User: An aspartate on a helix of this DUF1667 domain-containing protein, from a Clostridiaceae bacterium, sits between arginines of a nanobody. What surrounds it?

Target: MKKRIICTVCPQGCEITATFEGDKIVEFTGYGCPRGVEFARTEFTNPLRILSTSVKVEGGCYPLVSVRSDRGIPRSDLMDCMDIIRQVSVKVGTKRGSVVIEHILGSEANVITTADAK

Starting nanobody: QVQLQESGGGLVQAGGSLRLSCTASGRTRIIRITGWFRQAPGKEREFVATVDLYYGSTDYADSVKGRFTISRDNAKNTVYLQMNSLKPEDTAVYYCAAGPVGEWRYEDKYNYWGQGTQVTVSS

The two are predicted to dock like this:
């Protein structure tokens, strides 16, 4: 099975093809440099994702409020992020766009509310 | 999922020094703060010191400022408490504690606790 992606590491925009045998990548073609291979391996194995979930609300009419990460988080880190978020709450009255967790897992990503906590 | 192991406690004369260590194992990536609490016989457990593992910023109880220094070695997943100019009133069981967010003086912000290590300061 083959999958394709456009490399964004440099302005060249190489189209990289990965060949799979089952779940394993056995070959890369189309890359213009070693950085393109690393980019493609990441995208096919551990891509960045925006985390979108809920956090507990204390003292409100509703038990939860929606939150998201403000940057992509590696897929492999999502479970650790969820474990942190489960341990955290916000107070009723917390406004949309408030930072609930700064630099989650020591990353550049923050977890922010996407609604007012009621 | 996070285990904390204290070491370095013991008996010391007043005016002496001890260094406590707290090493974290398991899913250590989910902790953001690590700190020390202490409990003397017949008293409530009280905050001693904490460090933010991301920024390195620290905070201390007034009773230990200038005598105790908290520090970190993130590569070793270890936090240290250097205790100088020890007094008999510093005698307590010292607990290492860790939590996922940077609100640090209150016990309910620390989700993981060590077993405690005894520090005894003789006069």
């Amino acid at each position: 099975m083959k999958k394709r992606i456009i490399c964004t590491v440099c302005p060249q925009g190489c189209e990289i093809t990965a060949t799979f045998e089952g779940d394993k990548i056995v070959e890369f073609t189309g890359y213009g440099c070693p950085r393109g291979v690393e980019f493609a391996r990441t995208e096919f194995t551990n891509p960045l994702r925006i985390l979108s979930t809920s956090v507990k609300v204390e003292g409100g009419c509703y038990p939860l409020v929606s939150v998201r990460s403000d940057r992509g988080i590696p897929r492999s880190d999502l479970m650790d992020c969820m474990d942190i978020i489960r341990q955290v709450s916000v107070k009723v009255g917390t406004k949309r766009g408030s930072v609930v967790i700064e630099h989650i897992l020591g990353s550049e990503a923050n977890v922010i509310t996407t609604a007012d906590a009621k | 999922q996070v285990q904390l192991q204290e070491s370095g406690g013991g008996l010391v004369q007043a005016g002496g020094s001890l260094r406590l260590s707290c090493t974290a194992s398991g899913r250590t990536r989910i902790i953001r703060i690590t700190g020390w609490f202490r409990q003397a016989p017949g008293k409530e457990r009280e905050f001693v010191a904490t460090v933010d593992l991301y920024y390195g910023s620290t905070d201390y109880a007034d009773s230990v400022k200038g005598r105790f220094t908290i520090s970190r070695d993130n590569a070793k997943n270890t936090v240290y408490l250097q205790m100088n100019s020890l007094k008999p009133e510093d005698t307590a069981v010292y607990y290492c504690a860790a939590g996922p967010v940077g609100e640090w003086r209150y016990e309910d912000k620390y989700n993981y606790w060590g077993q405690g290590t005894q520090v005894t300061v003789s006069s």

Expert: That is target Asp80, numbering sequentially along each chain, without an antibody scheme. Its helical surroundings include Asp77, Asp83, Ile84 and Gln87, facing the binder's CDR1 and CDR3 loops. CDR2 meets a target strand and loop from Glu102 to Gly106. All structures here are predicted, and every outcome is computed from them, not measured.

User: Taking this nanobody as the parent sequence, how does p.Ile30Trp with p.Tyr54Thr fare?

Expert: The variant ranks far lower and is set aside. In the parent, binder Ile30 rests on target Asp80 and Ile84, and binder Tyr54 on target His103 and Gly106. The variant cannot be placed reliably, so neither substitution can be singled out.

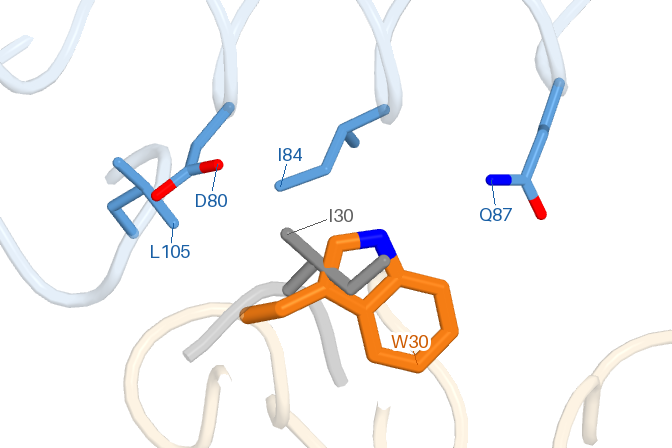
Binder p.Ile30Trp, old side chain gray and new orange, with target Asp80, Ile84, Gln87 and Leu105 in blue. Dashes in these pictures mark polar contacts in a single prediction; some don't hold up in repeat predictions, and the text doesn't count them.

User: What about p.Glu103Ser in CDR3?

Expert: It ranks about level, and the parent sequence stays. Neither glutamate nor serine keeps a contact with the target, which probably explains why the charge matters little.

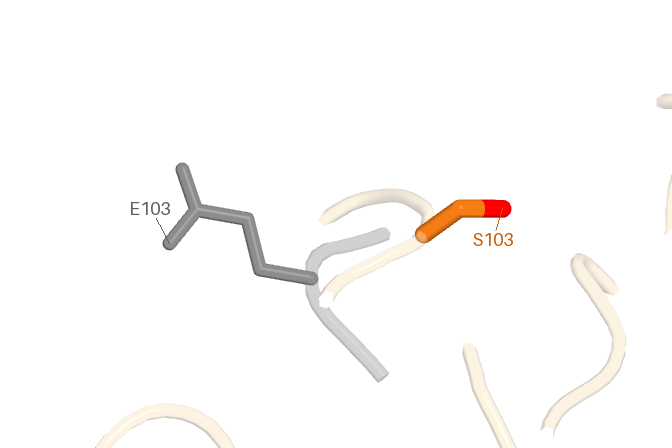
Binder p.Glu103Ser, with no target residue near enough to draw.

User: And p.Arg27Lys in CDR1?

Expert: This ranks higher and becomes the parent sequence. Lysine keeps the positive charge and arginine's salt bridges to target Asp80 and Asp83, while binder Pro100 loses its packing against target Ile84. These contacts do not explain the gain.

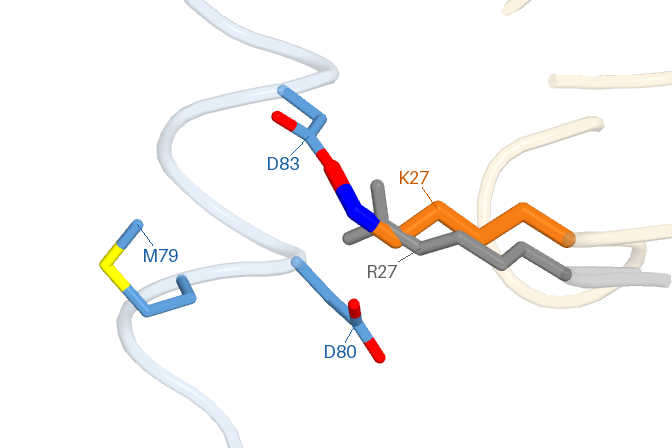
Binder p.Arg27Lys beside target Met79, Asp80 and Asp83.

User: What does p.Val101Leu do in CDR3?

Expert: The ranking is essentially unchanged, so it is not kept. Valine only grazes target Val88 and Ile101, whereas the longer leucine settles against them. The closer hydrophobic contact brings no evident advantage alone.

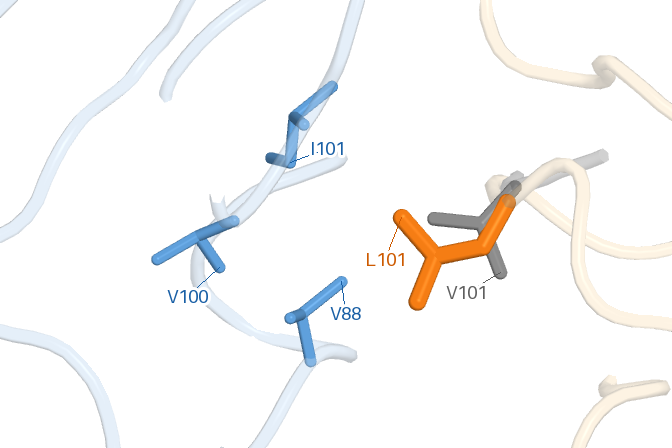
Binder p.Val101Leu beside target Val88, Val100 and Ile101.

User: How about p.Tyr54Phe with p.Tyr112Ile?

Expert: That pair ranks lower and is dropped. Binder Phe54 still lies against target His103 and Gly106, and binder Val101 gains packing on target Ile101. In CDR3, however, isoleucine gives up Tyr112's hydrogen bond and packing with target Gln87. That loss is a plausible cause, though it is not isolated.

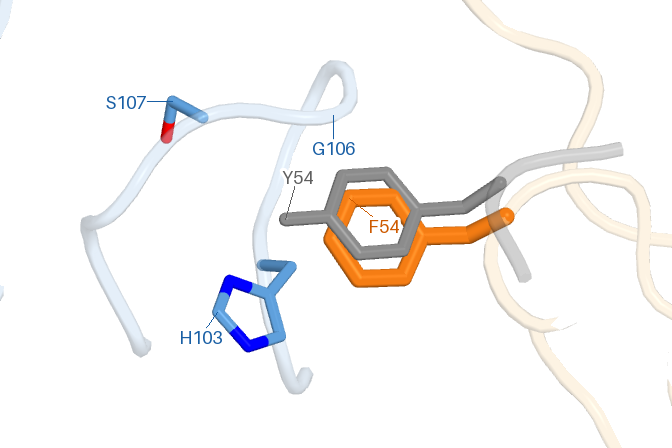
Binder p.Tyr54Phe near target His103, Gly106 and Ser107.

User: What happens with p.Lys27Arg and p.Arg32His, both in CDR1?

Expert: They rank far lower, leaving the parent sequence in place. Binder Arg27 still pairs with target Asp80 and Asp83. Histidine loses Arg32's hydrogen bond to the target Glu102 backbone and only brushes target His103. Binder Tyr55 also lets go of Glu102, and binder Tyr54 trades His103 for target Leu105. Arginine's reach at position 32 may help seat CDR2, but the variant also undoes the favorable lysine substitution.

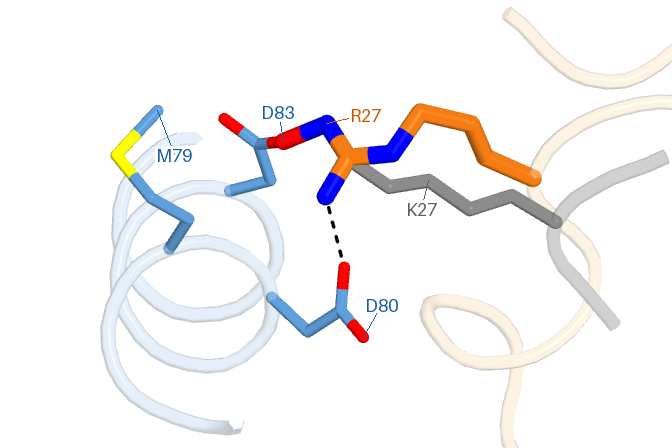
Binder p.Lys27Arg with target Met79, Asp80 and Asp83.

User: And p.Lys27Tyr with p.Tyr54His?

Expert: The variant ranks lower and is not adopted. Binder Tyr27 replaces the salt bridges to target Asp80 and Asp83 with hydrogen bonds and packing, while binder His54 keeps target Gly106 but loses His103. CDR3 gains packing on target Ile84 and Ile101, apparently too little to offset the lost charge, the smaller ring, or both.

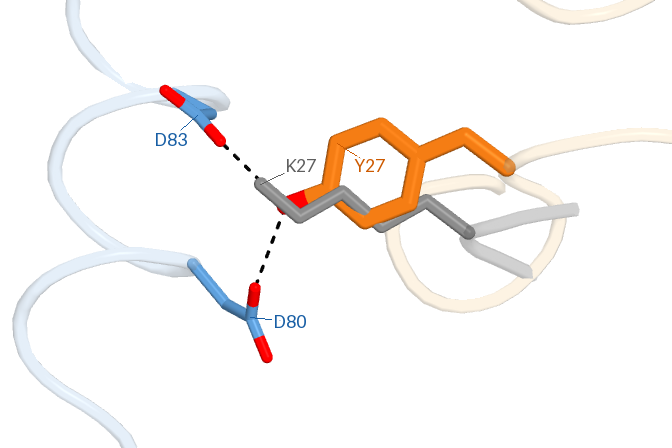
Binder p.Lys27Tyr beside target Asp80 and Asp83.

User: What comes of combining p.Ile30Trp and p.Val101Leu?

Expert: The combination ranks higher, and both enter the parent sequence. Binder Trp30 covers target Asp80, Asp83 and Ile84 as isoleucine does, but also reaches Gln87 and hydrogen-bonds to Asp80, which isoleucine's side chain cannot do. Binder Leu101 closes onto target Val88 and Ile101, and binder Arg32 gains a salt bridge to target Glu102. In exchange, binder Lys27 and Arg29 lose bridges to target Asp83 and Asp80 respectively, and binder Pro100 leaves target Gln87. Since leucine alone is neutral, the gain seems to need tryptophan, by itself or in partnership.

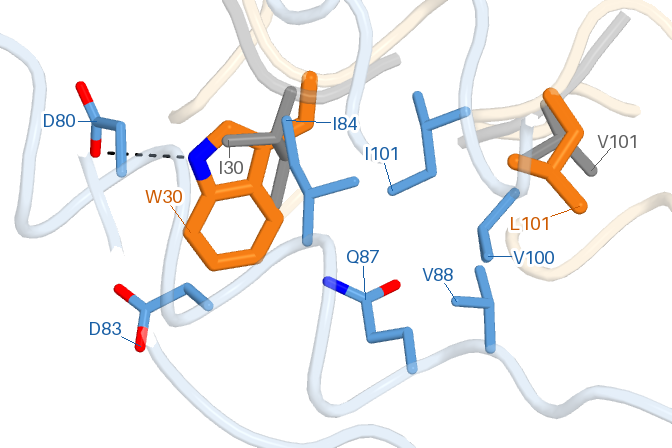
Binder p.Ile30Trp and p.Val101Leu with target Asp80, Asp83, Ile84, Gln87, Val88 and Ile101.

User: How do p.Tyr54Asn and p.Tyr112Asn compare?

Expert: They rank far lower and are discarded. No dependable binding arrangement emerges. The parent's tyrosines lie against target His103, Gly106 and Gln87, and asparagine, though able to hydrogen-bond, probably lacks the reach and flat surface needed at one or both positions.

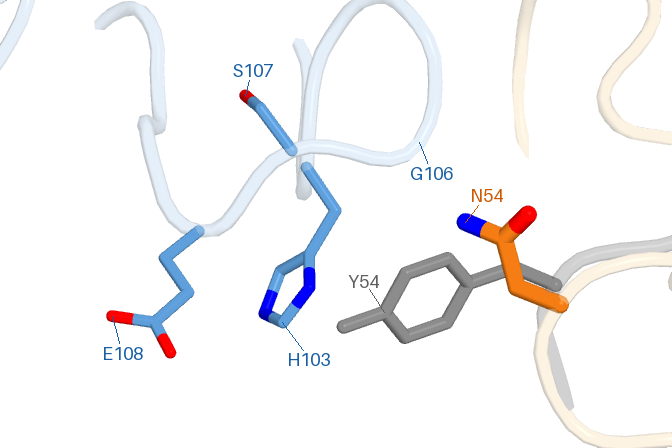
Binder p.Tyr54Asn near target His103, Gly106, Ser107 and Glu108.

User: What about p.Lys27Arg with p.Trp30Gly?

Expert: This ranks far lower, so the parent sequence stands. Glycine gives up tryptophan's hydrogen bond and broad contact with the helix, only skimming target Ile84 and Leu105. Binder Arg27 and Arg29 recover salt bridges to target Asp83 and Asp80 respectively. Extra charge pairing seems a poor replacement for packing, although the return to Arg27 may also cost something.

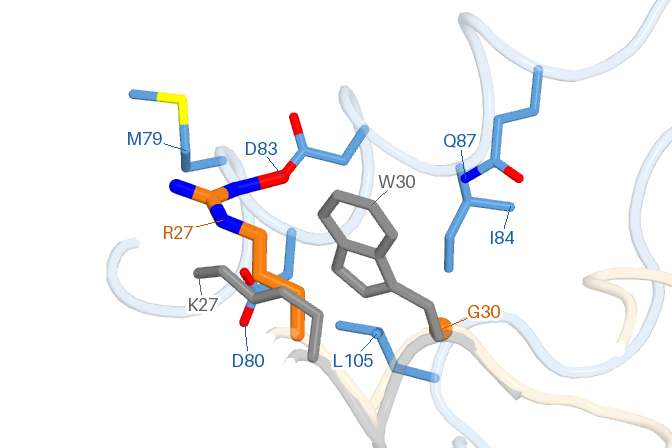
Binder p.Trp30Gly and p.Lys27Arg with target Asp80, Asp83, Ile84, Gln87 and Leu105.

User: And p.Arg29Thr alone, in CDR1?

Expert: It ranks far lower, and arginine stays. Binder Arg29 forms a salt bridge with target Asp77 and lies along target Leu105, whereas threonine scarcely reaches target Asp80 and Leu105. Neighboring binder Trp30 also loses its hydrogen bond to Asp80 and its packing on target Gln87. This single substitution suggests that a long, positive side chain here both grips the target and steadies the loop.

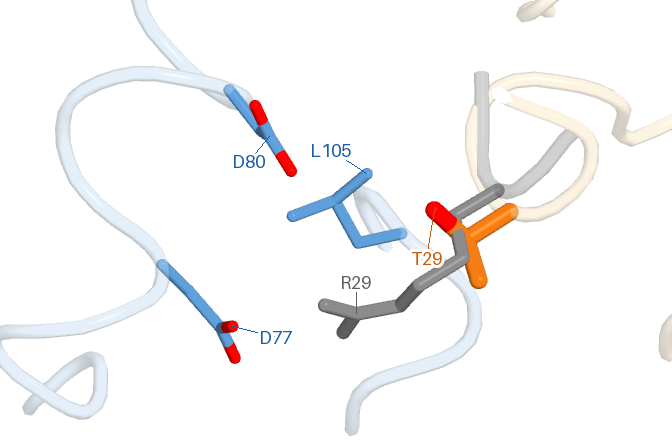
Binder p.Arg29Thr beside target Asp77, Asp80 and Leu105.

User: Where does p.Lys27Asp with p.Pro100Ala land?

Expert: Far lower than the parent sequence, which is retained. There, binder Lys27 pairs with target Asp80 and binder Pro100 touches target Ile84. The variant has no trustworthy placement. An aspartate facing the acidic helix could be repelled, but alanine's share is unknown.

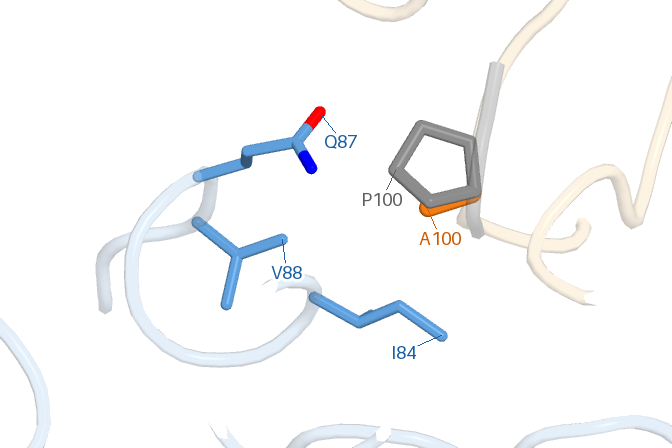
Binder p.Pro100Ala, overlaid on the parent's pose, with target Ile84, Gln87 and Val88.

User: What of p.Pro100Arg with p.Leu101Pro?

Expert: These rank far lower, and neither is kept. The parent's residues cover target Ile84, Val88 and Ile101, while the variant's position is uncertain. A charge may suit that hydrophobic patch poorly, and moving the proline may reshape CDR3.

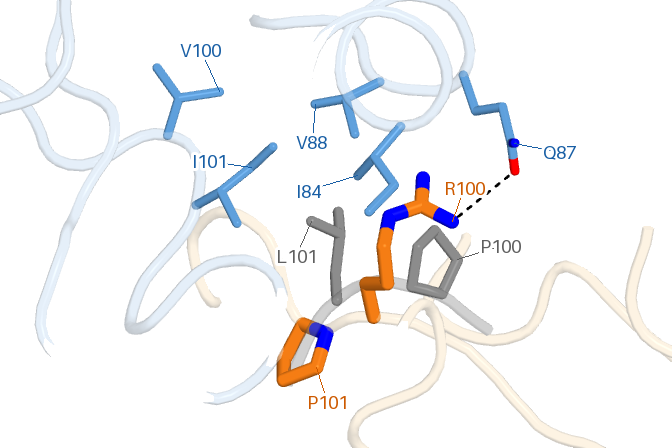
Binder p.Leu101Pro and p.Pro100Arg with target Ile84, Gln87, Val88, Val100 and Ile101.

User: And p.Pro100Leu with p.Trp104Ser?

Expert: This variant ranks higher and takes over as the parent sequence. Binder Leu100 extends proline's contact with target Ile84 to Gln87 and Val88, although binder Trp30 and Tyr112 stop packing against Gln87. Binder position 104, also in CDR3, has no lasting target contact before or after. Fuller coverage of the hydrophobic patch is a reasonable explanation, but the substitutions are not tested separately.

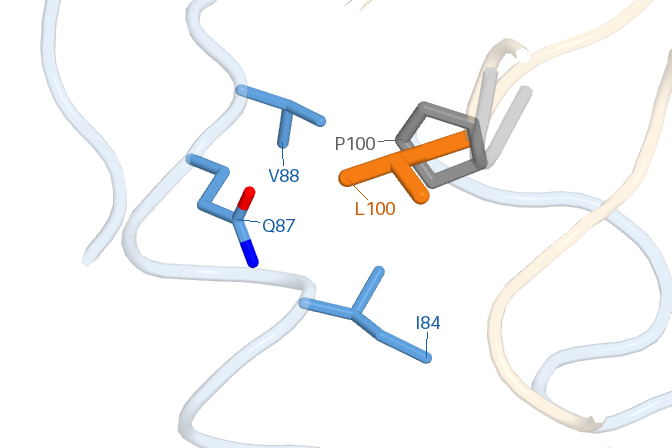
Binder p.Pro100Leu beside target Ile84, Gln87 and Val88.

User: How does p.Trp30Ile with p.Arg32Leu do?

Expert: It ranks far lower and is left behind. No reliable complex is predicted. The substitutions remove the side chains that hydrogen-bond to target Asp80 and engage both the backbone and charge of target Glu102. Earlier designs dock with binder Ile30, so losing Arg32 may matter, though both changes could contribute.

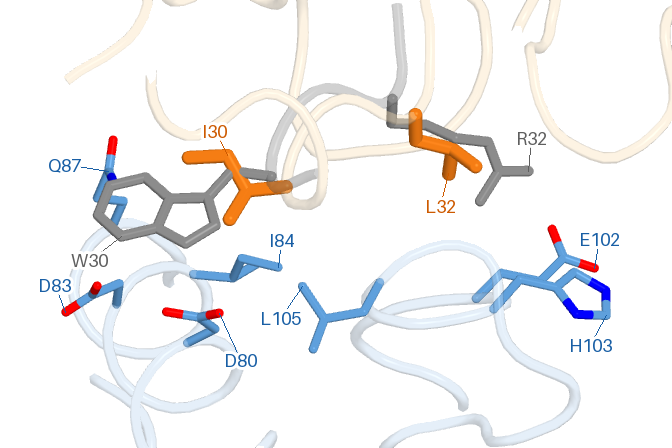
Binder p.Trp30Ile and p.Arg32Leu with target Asp80, Asp83, Ile84, Glu102 and His103.

User: What about p.Arg29His with p.Tyr55Arg?

Expert: The pair ranks far lower, so nothing carries forward. Binder His29 loses the salt bridge to target Asp77 and only brushes that area. In CDR2, Arg55 forms a salt bridge with target Glu102, replacing tyrosine's packing there and its hydrogen bonds to Glu102 and His103. The binder shifts, and its Lys27 and Trp30 lose their polar links to target Asp80. The new charge pair apparently cannot make up for these losses.

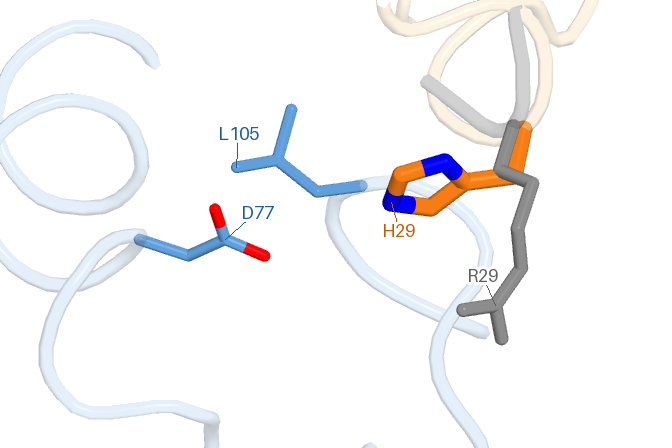
Binder p.Arg29His, with the parent overlaid on the new pose, near target Asp77 and Leu105.

User: And p.Tyr54Thr with p.Tyr55Asp?

Expert: That ranks far lower, and the parent sequence is unchanged. The binder's tyrosines engage target Glu102, His103 and Gly106, but neither replacement holds a contact. The shorter side chains probably cannot span the gap, and aspartate may also be repelled by Glu102.

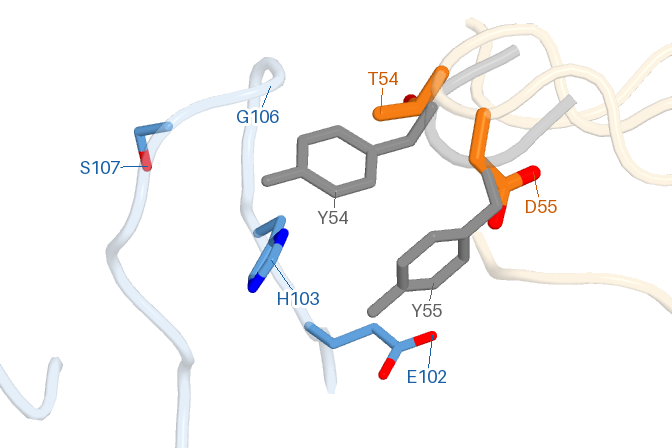
Binder p.Tyr54Thr and p.Tyr55Asp with target Glu102, His103, Gly106 and Ser107.

User: Which design is best overall?

Expert: The one carrying p.Arg27Lys, p.Ile30Trp, p.Pro100Leu, p.Val101Leu and p.Trp104Ser. It ranks far higher than the start, and its interface is predicted with confidence.

Final nanobody: QVQLQESGGGLVQAGGSLRLSCTASGKTRWIRITGWFRQAPGKEREFVATVDLYYGSTDYADSVKGRFTISRDNAKNTVYLQMNSLKPEDTAVYYCAAGLLGESRYEDKYNYWGQGTQVTVSS

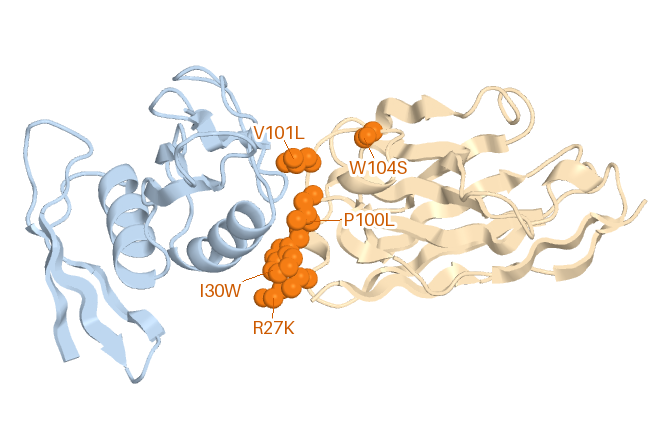
The final complex, target pale blue and binder pale orange, with side chains that differ from the start as orange spheres.

User: What does this target want from a binder?

Expert: The predictions favor positive charge and broad packing against the acidic helix: binder Lys27 facing target Asp80, binder Arg29 reaching target Asp77 and Leu105, and binder Trp30 covering target Asp80, Asp83 and Ile84. They also favor leucines at binder positions 100 and 101 over target Ile84, Val88 and Ile101, although each is adopted only alongside another substitution.

Around target Glu102, His103 and Gly106, they favor keeping the binder's long Arg32 and aromatic Tyr54 and Tyr55, with binder Tyr112 hydrogen-bonding to target Gln87 on the helix. That evidence comes from paired substitutions. Binder positions 103 and 104 tolerate serine.

The predictions argue against shortening binder Arg29 and, less directly, against glycine at binder position 30, small polar replacements for the contacting tyrosines, acidic residues facing the target's carboxylates, and charge or a relocated proline over the hydrophobic patch.